Scientist: A phenylalanine near the target's C terminus stands out, with side chains from the binder's second and third helices gathered around it. The target is methylated-DNA--protein-cysteine methyltransferase from a Poribacteria bacterium.

Its sequence is: MTQYTEFSAKSFGRIILVATDFGLSHVIFPDMTQDESERSKLAIMDAQRDDEAVKSIVETLSRYFAGGRVEFTDIPVDLSNCRPFQRDVLNITRQISYGEVRTYKWLATHLGKPKASRQVGQALARNPVAIIIPCHRVIGSDGSLTGYGLGLSIKRQLLTMESSFSTVL

The starting minibinder, 66 residues long, is: MKFKLEDFDPDIVEKFKKRFKKALENGDSKEELEYFLLYAYAIANEEFGISSQKDFIEFWKLIKKN

Co-folded model of the target and the binder:
């Protein structure tokens, strides 16, 4: 059974969560891009609205967007529609804690495929559960923010929200 | 002081200082400068094993001082 809910966050507009019997399968931001709007229509086409099914996830995300320090590691995710390499990339990515960052090179090395940094970036760009699996915490070795589906301004905003580096400026 | 400057590859340290100085000269916003520090933290973790924001702040203060 596939269920969805919708809520709003100030800087992100509407957020749609889709869950299966195995966990959260999509986080979608229909107001951010036309691609996200189209993704939301496809993701909910065969789903039943149920605001209670993922209420605790909505509450956790709401605290996060308000600037709270939260961890998403206990939220079950359903990555069954991801190809195996993408699942491996996403599973390592979810281990990156609040306020930490890693490079695409670091992830590729940690996967045992040190020459696959570009492929890691491509897998992260198609992350179906953004924020929950924190692909925004992965950046280029030259500081580039490439590959974020919600746009680079949002990726930078999320990273600076999570950091404590203002104390050293 | 937990860190000593000689513990670190001087080419990487100089790259951090040069890029930060350029960002200041360009008038980058506070948010952009904080992002630069996050980038430097990611590289410091990868190259030097600095694994916490607290330790990175100590490292950064050391290299700024020089």
């Amino acid at each position: 059974m596939t269920q969805y809910t919708e809520f709003s966050a100030k800087s992100f507009g509407r957020i749609i969560l889709v869950a299966t019997d195995f966990g959260l399968s999509h986080v979608i931001f229909p107001d951010m891009t036309q691609d996200e709007s189209e993704r939301s229509k496809l993701a909910i086409m065969d789903a039943q609205r149920d605001d209670e099914a993922v209420k605790s996830i909505v509450e956790t995300l709401s605290r996060y967007f308000a600037g709270g320090r939260v961890e998403f590691t206990d939220i079950p995710v359903d990555l069954s529609n991801c190809r195996p390499f993408q699942r491996d990339v996403l599973n390592i990515t979810r281990q990156i804690s609040y306020g930490e960052v890693r490079t695409y090179k670091w992830l590729a090395t940690h996967l045992g495929k040190p020459k696959a940094s570009r492929q890691v970036g491509q897998a992260l760009a198609r992350n179906p559960v953004a924020i929950i699996i924190p692909c925004h915490r992965v950046i280029g070795s030259d500081g580039s923010l490439t590959g974020y589906g919600l746009g680079l301004s949002i990726k930078r905003q999320l990273l600076t929200m999570e950091s404590s580096f203002s104390t050293v400026l | 002081m937990k860190f000593k400057l000689e513990d670190f590859d001087p080419d990487i340290v100089e790259k951090f200082k040069k890029r930060f100085k350029k960002a200041l000269e360009n008038g980058d916003s506070k948010e952009e400068l904080e992002y630069f520090l996050l980038y430097a933290y990611a590289i410091a973790n990868e190259e030097f094993g600095i694994s916490s924001q607290k330790d990175f702040i100590e490292f950064w203060k050391l290299i700024k001082k020089n």

Colleague: That is the target's Phe165, on a helix with Val168 and Leu169. The site also includes target loops around Val101 and Ile139, and a helix bearing Lys105 and Trp106. All structures and effects here are a model's predictions, plausible but unconfirmed by measurement. Residues we mention up to number 66 are the binder's, and higher ones are the target's. Each mutant is made from and compared with the reference, the best design so far.

Scientist: What does Y35H/E46L/F56M do to the starting design?

Colleague: It is predicted to weaken binding, so the reference stays. In the binder's second helix, Tyr35 lies against Leu145, Arg156 and Leu159, while Glu46 hydrogen-bonds to Thr103 and forms a salt bridge with Lys105. Phe56, in the third helix, touches Phe165. Leucine cannot supply glutamate's polar bonds, but the mutant has no reliable placement on the target, and no single replacement can be blamed.

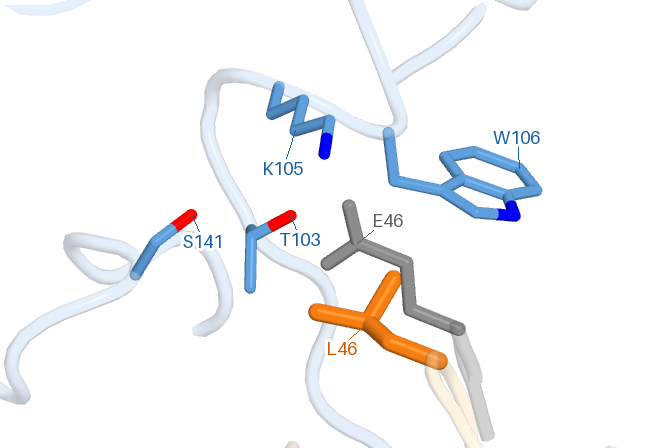
E46L is laid onto the earlier pose near target Thr103 and Lys105, with the old side chain gray, the new one orange and target residues blue. The close-ups each come from a single predicted structure, whose polar contacts are dashed; the text counts only contacts that most of the models share.

Scientist: And Y35M by itself?

Colleague: Predicted affinity rises, and Met35 enters the reference. It gives up tyrosine's hydrogen bond to the Gly143 backbone but still rests on Leu145, Arg156 and Leu159. A flexible, nonpolar chain may fit between those leucines and the arginine's hydrocarbon stem more easily than a rigid ring.

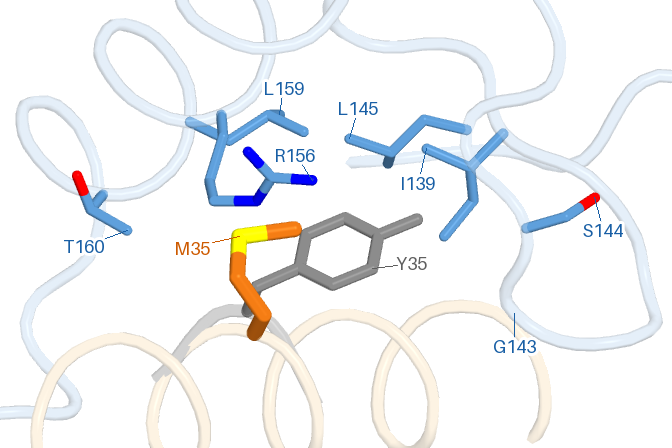
Y35M is shown with target Gly143, Leu145, Arg156 and Leu159.

Scientist: What about I57L, in the third helix?

Colleague: Predicted binding is essentially unchanged, so Ile57 stays. Both isomers cover Phe165 and Val168 with a similar amount of hydrocarbon. A hydrogen bond appears between binder Asn45 and target Arg102, without evident benefit.

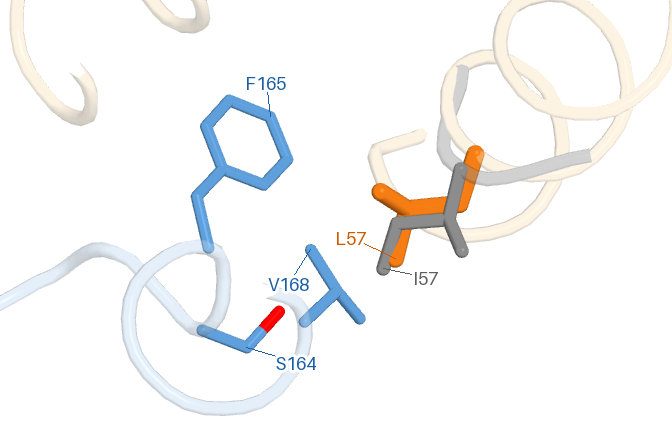
I57L is shown beside target Ser164, Phe165 and Val168.

Scientist: How does L38I/S51Y fare?

Colleague: This mutant is predicted to bind more tightly and becomes the reference. Ile38, midway along the second helix, keeps leucine's contacts with Leu159, Ser163 and Phe165 and adds Thr160. In the following loop, Ser51 only grazes Glu100, whereas Tyr51 reaches Arg102, and aromatic rings often lie favorably against arginine. Either replacement, or both, could be responsible.

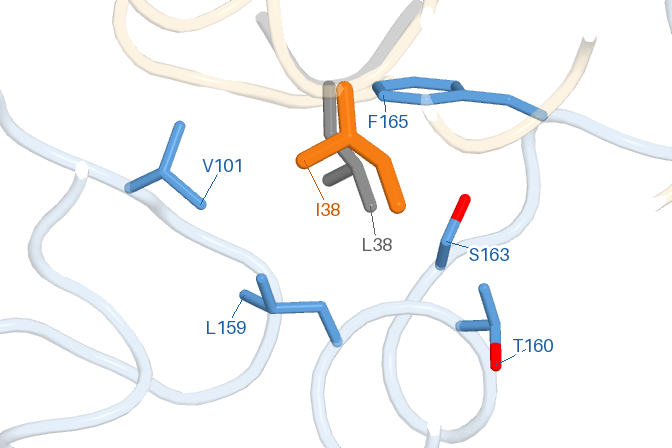
L38I is shown among target Leu159, Thr160, Ser163 and Phe165.

Scientist: What follows from S29K?

Colleague: The predicted effect is neutral, and the replacement is not kept. In this loop before the second helix, neither serine nor lysine makes lasting contact with the target.

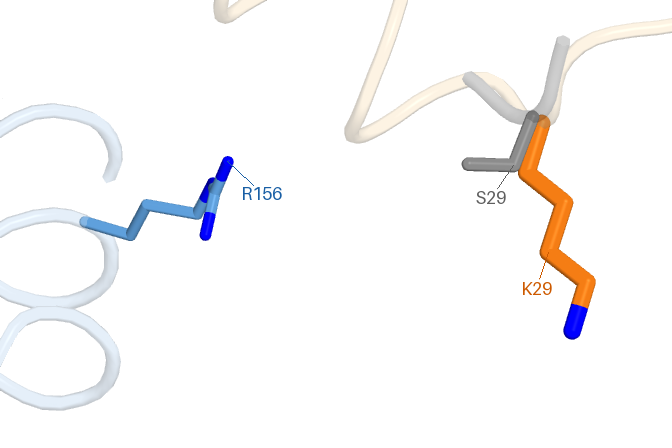
S29K is shown with target Arg156.

Scientist: How about F20V/L37H/E46K?

Colleague: Predicted affinity falls sharply, and the reference stands. There, Phe20 of the first helix touches Leu169, Leu37 touches both Phe165 and Leu169, and Glu46 pairs with Lys105. The mutant cannot be positioned with any certainty. Plausibly, the smaller valine and more polar histidine cover the hydrophobic patch less well while Lys46 faces another positive charge, but these effects cannot be separated.

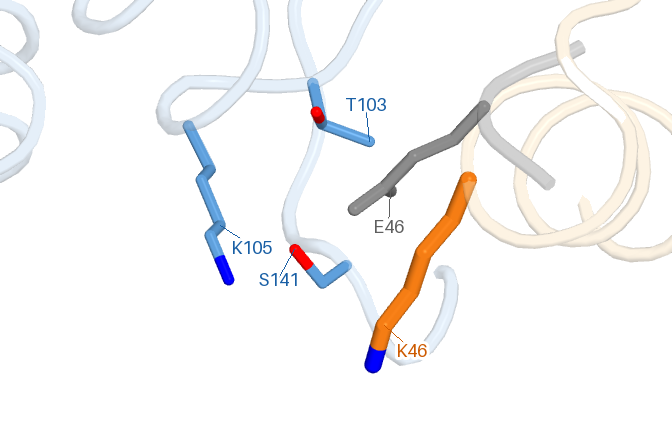
E46K is shown near target Thr103, Lys105 and Ser141.

Scientist: What happens with E34I, in the second helix?

Colleague: The modelled interaction gets stronger, and Ile34 is carried forward. Glutamate touches Thr160 and Ser166 and hydrogen-bonds to Ser163. Isoleucine loses that bond but extends the packing to Phe165 and Leu169, suggesting that this spot suits a hydrocarbon better than a charge. Elsewhere, binder Tyr51 gains contact with Trp106, while Glu46 loses its salt bridge to Lys105.

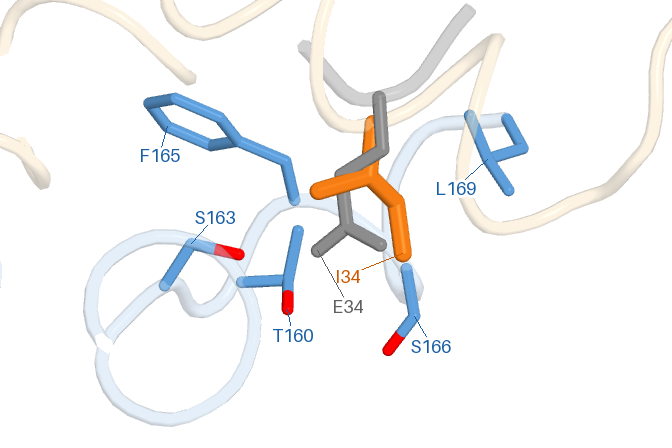
E34I is shown with target Thr160, Ser163, Phe165, Ser166 and Leu169.

Scientist: And L37R/N45H/S52V?

Colleague: The predicted effect is strongly negative, so none is kept. Local contacts do not explain it: Arg37 retains Phe165 and adds Leu169, His45 engages Arg102 and Trp106 where asparagine hardly reaches the target, and position 52 still just brushes Glu100. However, binder Phe20 and Lys30 lose Leu169, and Ile34 loses Phe165. A charge at position 37 may unsettle that hydrophobic cluster, though it is not tested alone.

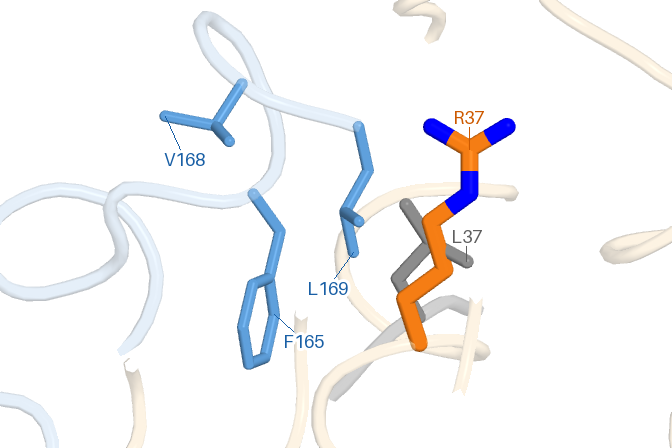
L37R is shown beside target Phe165, Val168 and Leu169.

Scientist: What is the result of L33F/I57T?

Colleague: The mutant is predicted to bind far more weakly and is dropped. Leu33 has only a glancing contact with Leu169, and Phe33 has no stable partner. Thr57 keeps Val168 but loses isoleucine's contact with Phe165, as might happen with a shorter, more polar chain. Again Ile34 parts from Phe165, and Phe20 and Lys30 from Leu169, so the pair may loosen the same cluster.

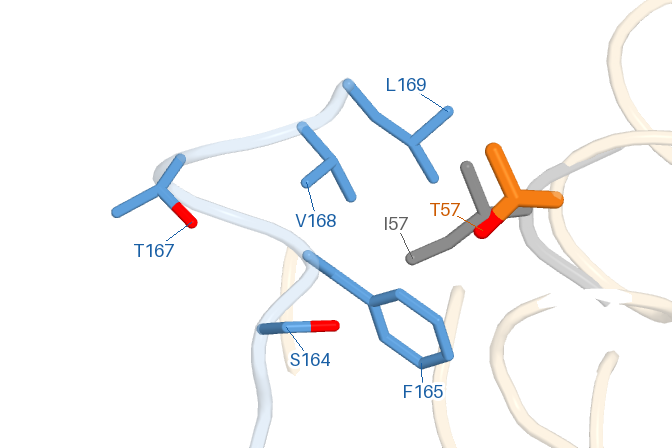
I57T is shown with target Phe165, Val168 and Leu169.

Scientist: What does Y41Q do?

Colleague: It is predicted to weaken binding, and Tyr41 stays. From the second helix, the tyrosine spans Glu100, Val101 and Phe165. Glutamine keeps the latter two and hydrogen-bonds to the Gly99 backbone, while elsewhere Met35 loses Leu159 and Tyr51 loses Trp106. In this background, the new bond apparently does not repay the altered packing.

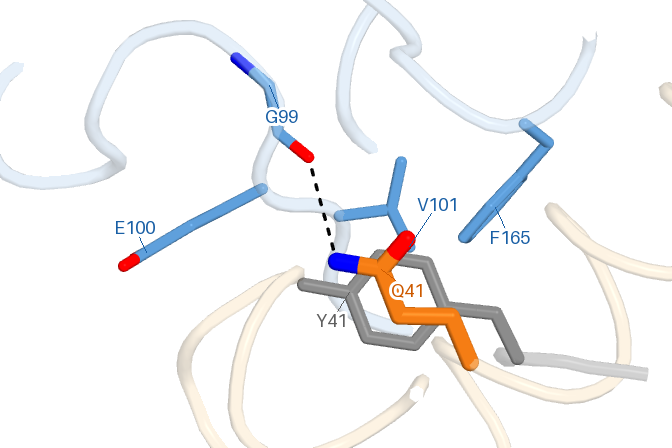
Y41Q is shown with target Gly99, Glu100, Val101 and Phe165.

Scientist: How does N45A/E47K/Q53E compare?

Colleague: The predicted effect is positive, and all three join the reference. Glu53, in the third helix, loses glutamine's contacts with Gly99 but hydrogen-bonds to both the backbone and side chain of Ser164, a role that suits a carboxylate. Ala45, like asparagine, only skims the target, though alanine generally favors a helix. Position 47 goes from no regular contact to a lysine near target Lys105, which looks unfavorable. The contacts do not settle which replacement supplies the gain.

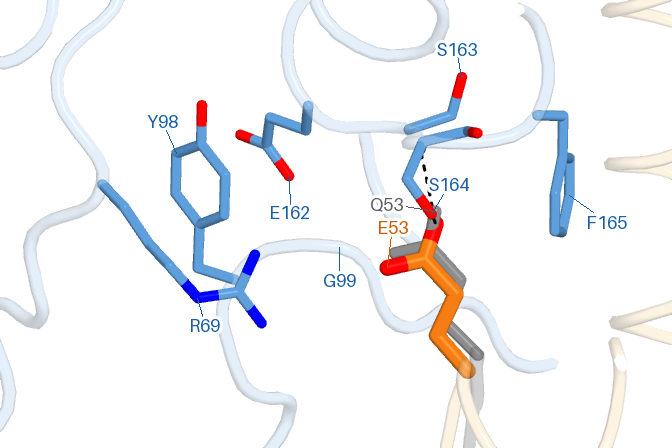
Q53E is shown among target Gly99, Ser163, Ser164 and Phe165.

Scientist: What about I34F/E46Q/Y51T?

Colleague: The modelled interaction gets much weaker, leaving the reference as it is. No dependable bound arrangement emerges, so only the old contacts offer clues. Phenylalanine may crowd the space Ile34 fills beside Phe165, and glutamine may alter Glu46's hydrogen bonds to Thr103 and Ser141. Threonine is probably too short to replace Tyr51, which lies against Arg102 and hydrogen-bonds to Trp106.

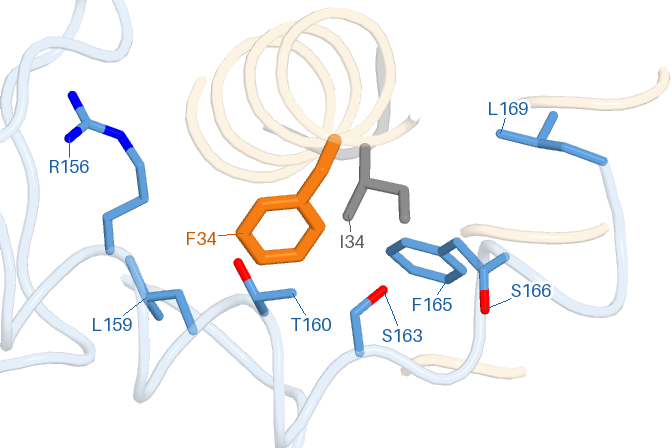
I34F is shown with target Thr160, Phe165, Ser166 and Leu169.

Scientist: And K21R/Y41Q/K61Q?

Colleague: Predicted affinity holds about level, and the reference is retained. Position 21 stays clear of the target, and Gln61 comes only to the edge of Val168. Gln41 again trades Glu100 for a backbone bond to Gly99, and now binder Glu53 gains a salt bridge with target Arg69. That pairing, unavailable to the earlier Gln53, may offset the loss of tyrosine, although the accompanying replacements could also matter.

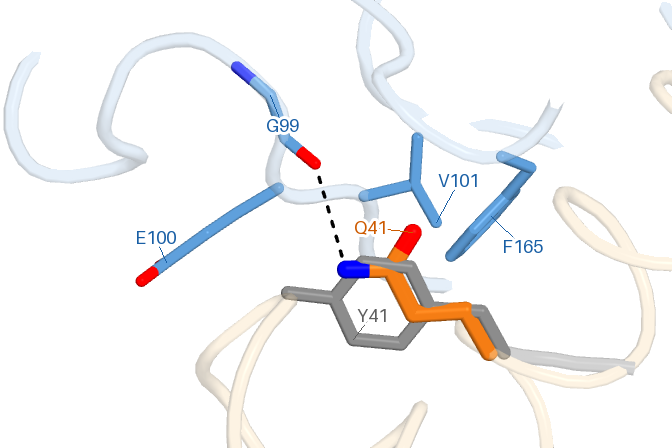
Y41Q is shown beside target Gly99, Glu100, Val101 and Phe165.

Scientist: What comes of A42D, in the second helix?

Colleague: Predicted affinity falls steeply, so alanine stays. Its methyl group nestles against Val101, Arg102 and Ile139, whereas the mutant finds no convincing position on the target. Aspartate probably needs more room and would have to shed water beside nonpolar side chains, a cost the nearby arginine apparently cannot cover.

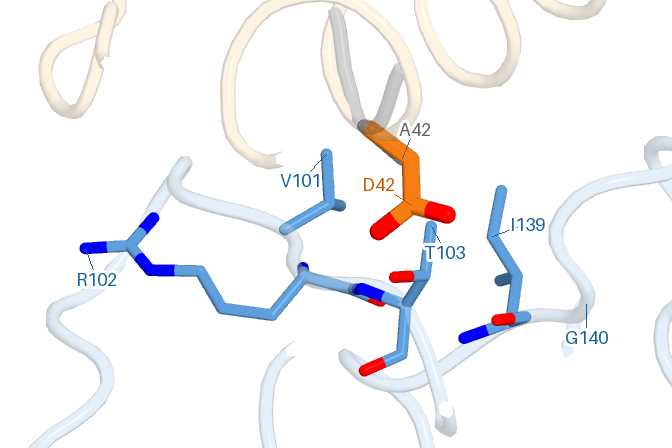
A42D is laid onto the earlier pose among target Val101, Arg102 and Ile139.

Scientist: How does Y39F/Y41A/Y51E turn out?

Colleague: It is predicted to weaken binding greatly and is set aside. Phe39 keeps tyrosine's contacts with Asp142 and Gly143 and adds Ile139. Ala41, however, retains only Phe165, and Glu51 exchanges the ring's packing against Arg102 and Trp106 for a backbone hydrogen bond to Arg102. Binder Glu46 also loses packing against Thr103 and Lys105. Removing two broad aromatic surfaces is a plausible cause, though neither removal is isolated.

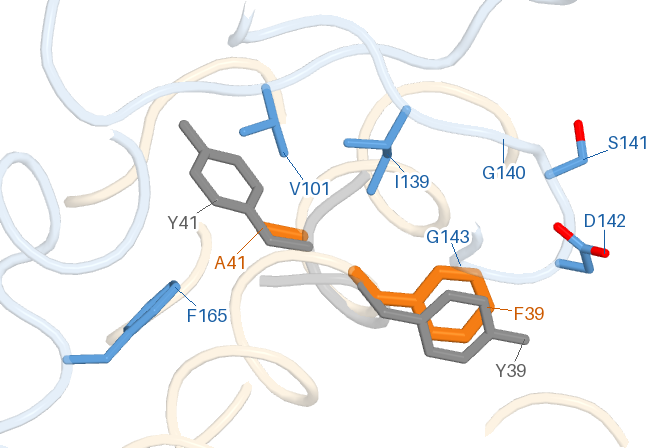
Y39F and Y41A are shown with target Val101, Ile139, Asp142, Gly143 and Phe165.

Scientist: What does F3I/D7N/K30E change?

Colleague: The modelled interaction stays about as strong, and nothing is carried forward. Positions 3 and 7 lie in a loop that does not engage the target before or after. Glu30, in the second helix, touches Leu169 where lysine touches Ser166. Binder Lys64 gains hydrogen bonds to the backbone of Val168 and Leu169, with no clear net advantage.

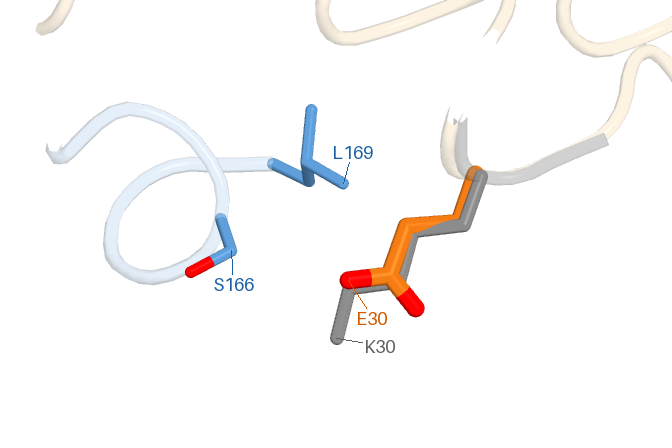
K30E is shown near target Ser166 and Leu169.

Scientist: And I38A?

Colleague: This mutant is predicted to bind more weakly, so Ile38 remains. Isoleucine bridges Val101, Leu159, Thr160, Ser163 and Phe165, while alanine makes only faint contact with Val101, Ile139 and Phe165. The small side chain probably leaves a hollow in the middle of the interface, and binder Ile34 and Leu37 also lose Leu169.

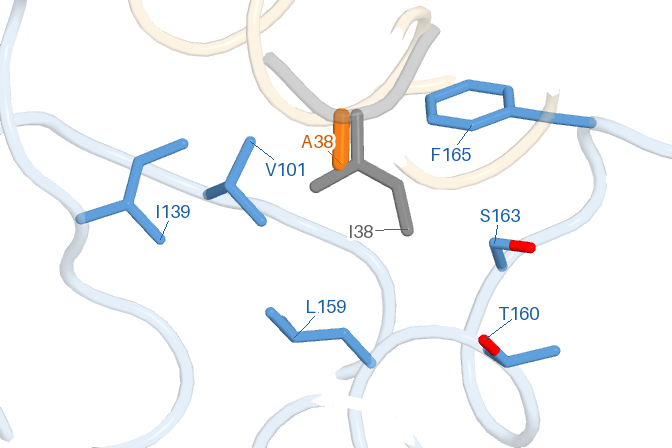
I38A is shown among target Val101, Ile139, Leu159 and Phe165.

Scientist: How about M35I/Y39F?

Colleague: The predicted effect is negative, and neither is adopted. Met35 reaches Leu145, Arg156 and Thr160, but the shorter, branched isoleucine meets only Arg156. Phe39 leaves Asp142, keeps Gly143 and picks up Ile139, Ser144 and Leu145, while binder Ile43 loses Ser141. Reduced reach at position 35 may matter, but so may the shifted ring.

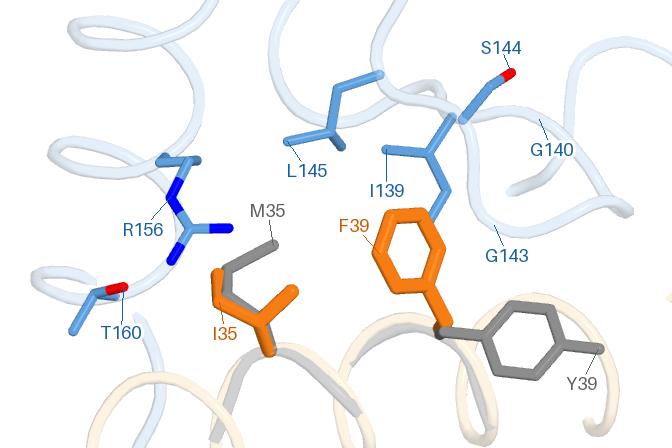
Y39F and M35I are shown with target Ile139, Gly143, Leu145 and Arg156.

Scientist: What happens with I34R?

Colleague: Predicted affinity falls, and Ile34 stays. Arginine keeps Thr160 and Ser166 but loses Phe165 and Leu169, leaving packing much like that of the earlier glutamate. With either charge faring worse than isoleucine, the position appears to favor nonpolar contact.

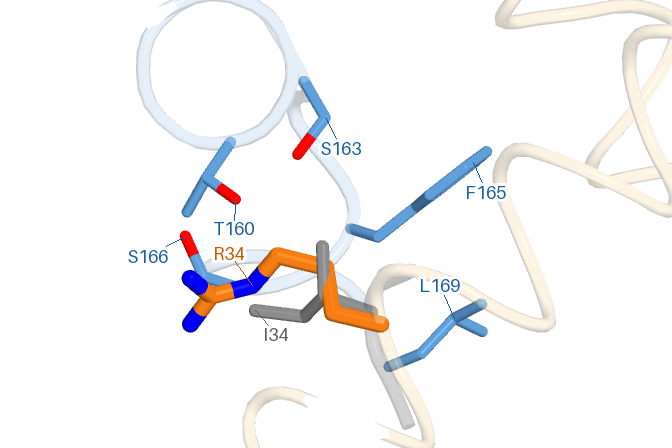
I34R is shown with target Thr160, Phe165, Ser166 and Leu169.

Scientist: Which design comes out best overall?

Colleague: The one carrying E34I/Y35M/L38I/N45A/E47K/S51Y/Q53E, which is predicted to bind far more tightly than the starting design and has a confidently modelled interface.

Its sequence is: MKFKLEDFDPDIVEKFKKRFKKALENGDSKEELIMFLIYAYAIAAEKFGIYSEKDFIEFWKLIKKN

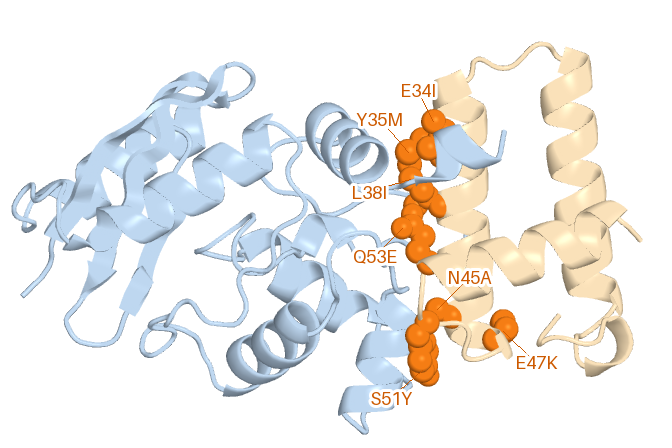
The whole final complex is shown with the target pale blue, the binder pale orange and the side chains that differ from the start as orange spheres.

Scientist: So what does this target want from a binder?

Colleague: The predictions favor a hydrophobic collar around target Phe165, formed by binder Ile34, Leu37, Ile38, Tyr41, Phe56 and Ile57 and extending toward Val168 and Leu169. Single replacements give the clearest guidance: an aliphatic chain at 34, flexible methionine over tyrosine at 35, enough bulk at 38, and small, nonpolar alanine at 42. Position 57 accepts isoleucine or leucine, and tyrosine's advantage over glutamine at 41 seems to depend on its surroundings.

Around that core, the favored design has Glu46 hydrogen-bonding to target Thr103 and Ser141, Tyr51 against Arg102 and Trp106, and Glu53 bonding to Ser164, although the evidence for these comes from combined replacements. The predictions argue against a charge at 34, aspartate at 42 and a cavity at 38, and more tentatively against polar residues at 37 or 57. They offer little reward for changing loop residues that never meet the target.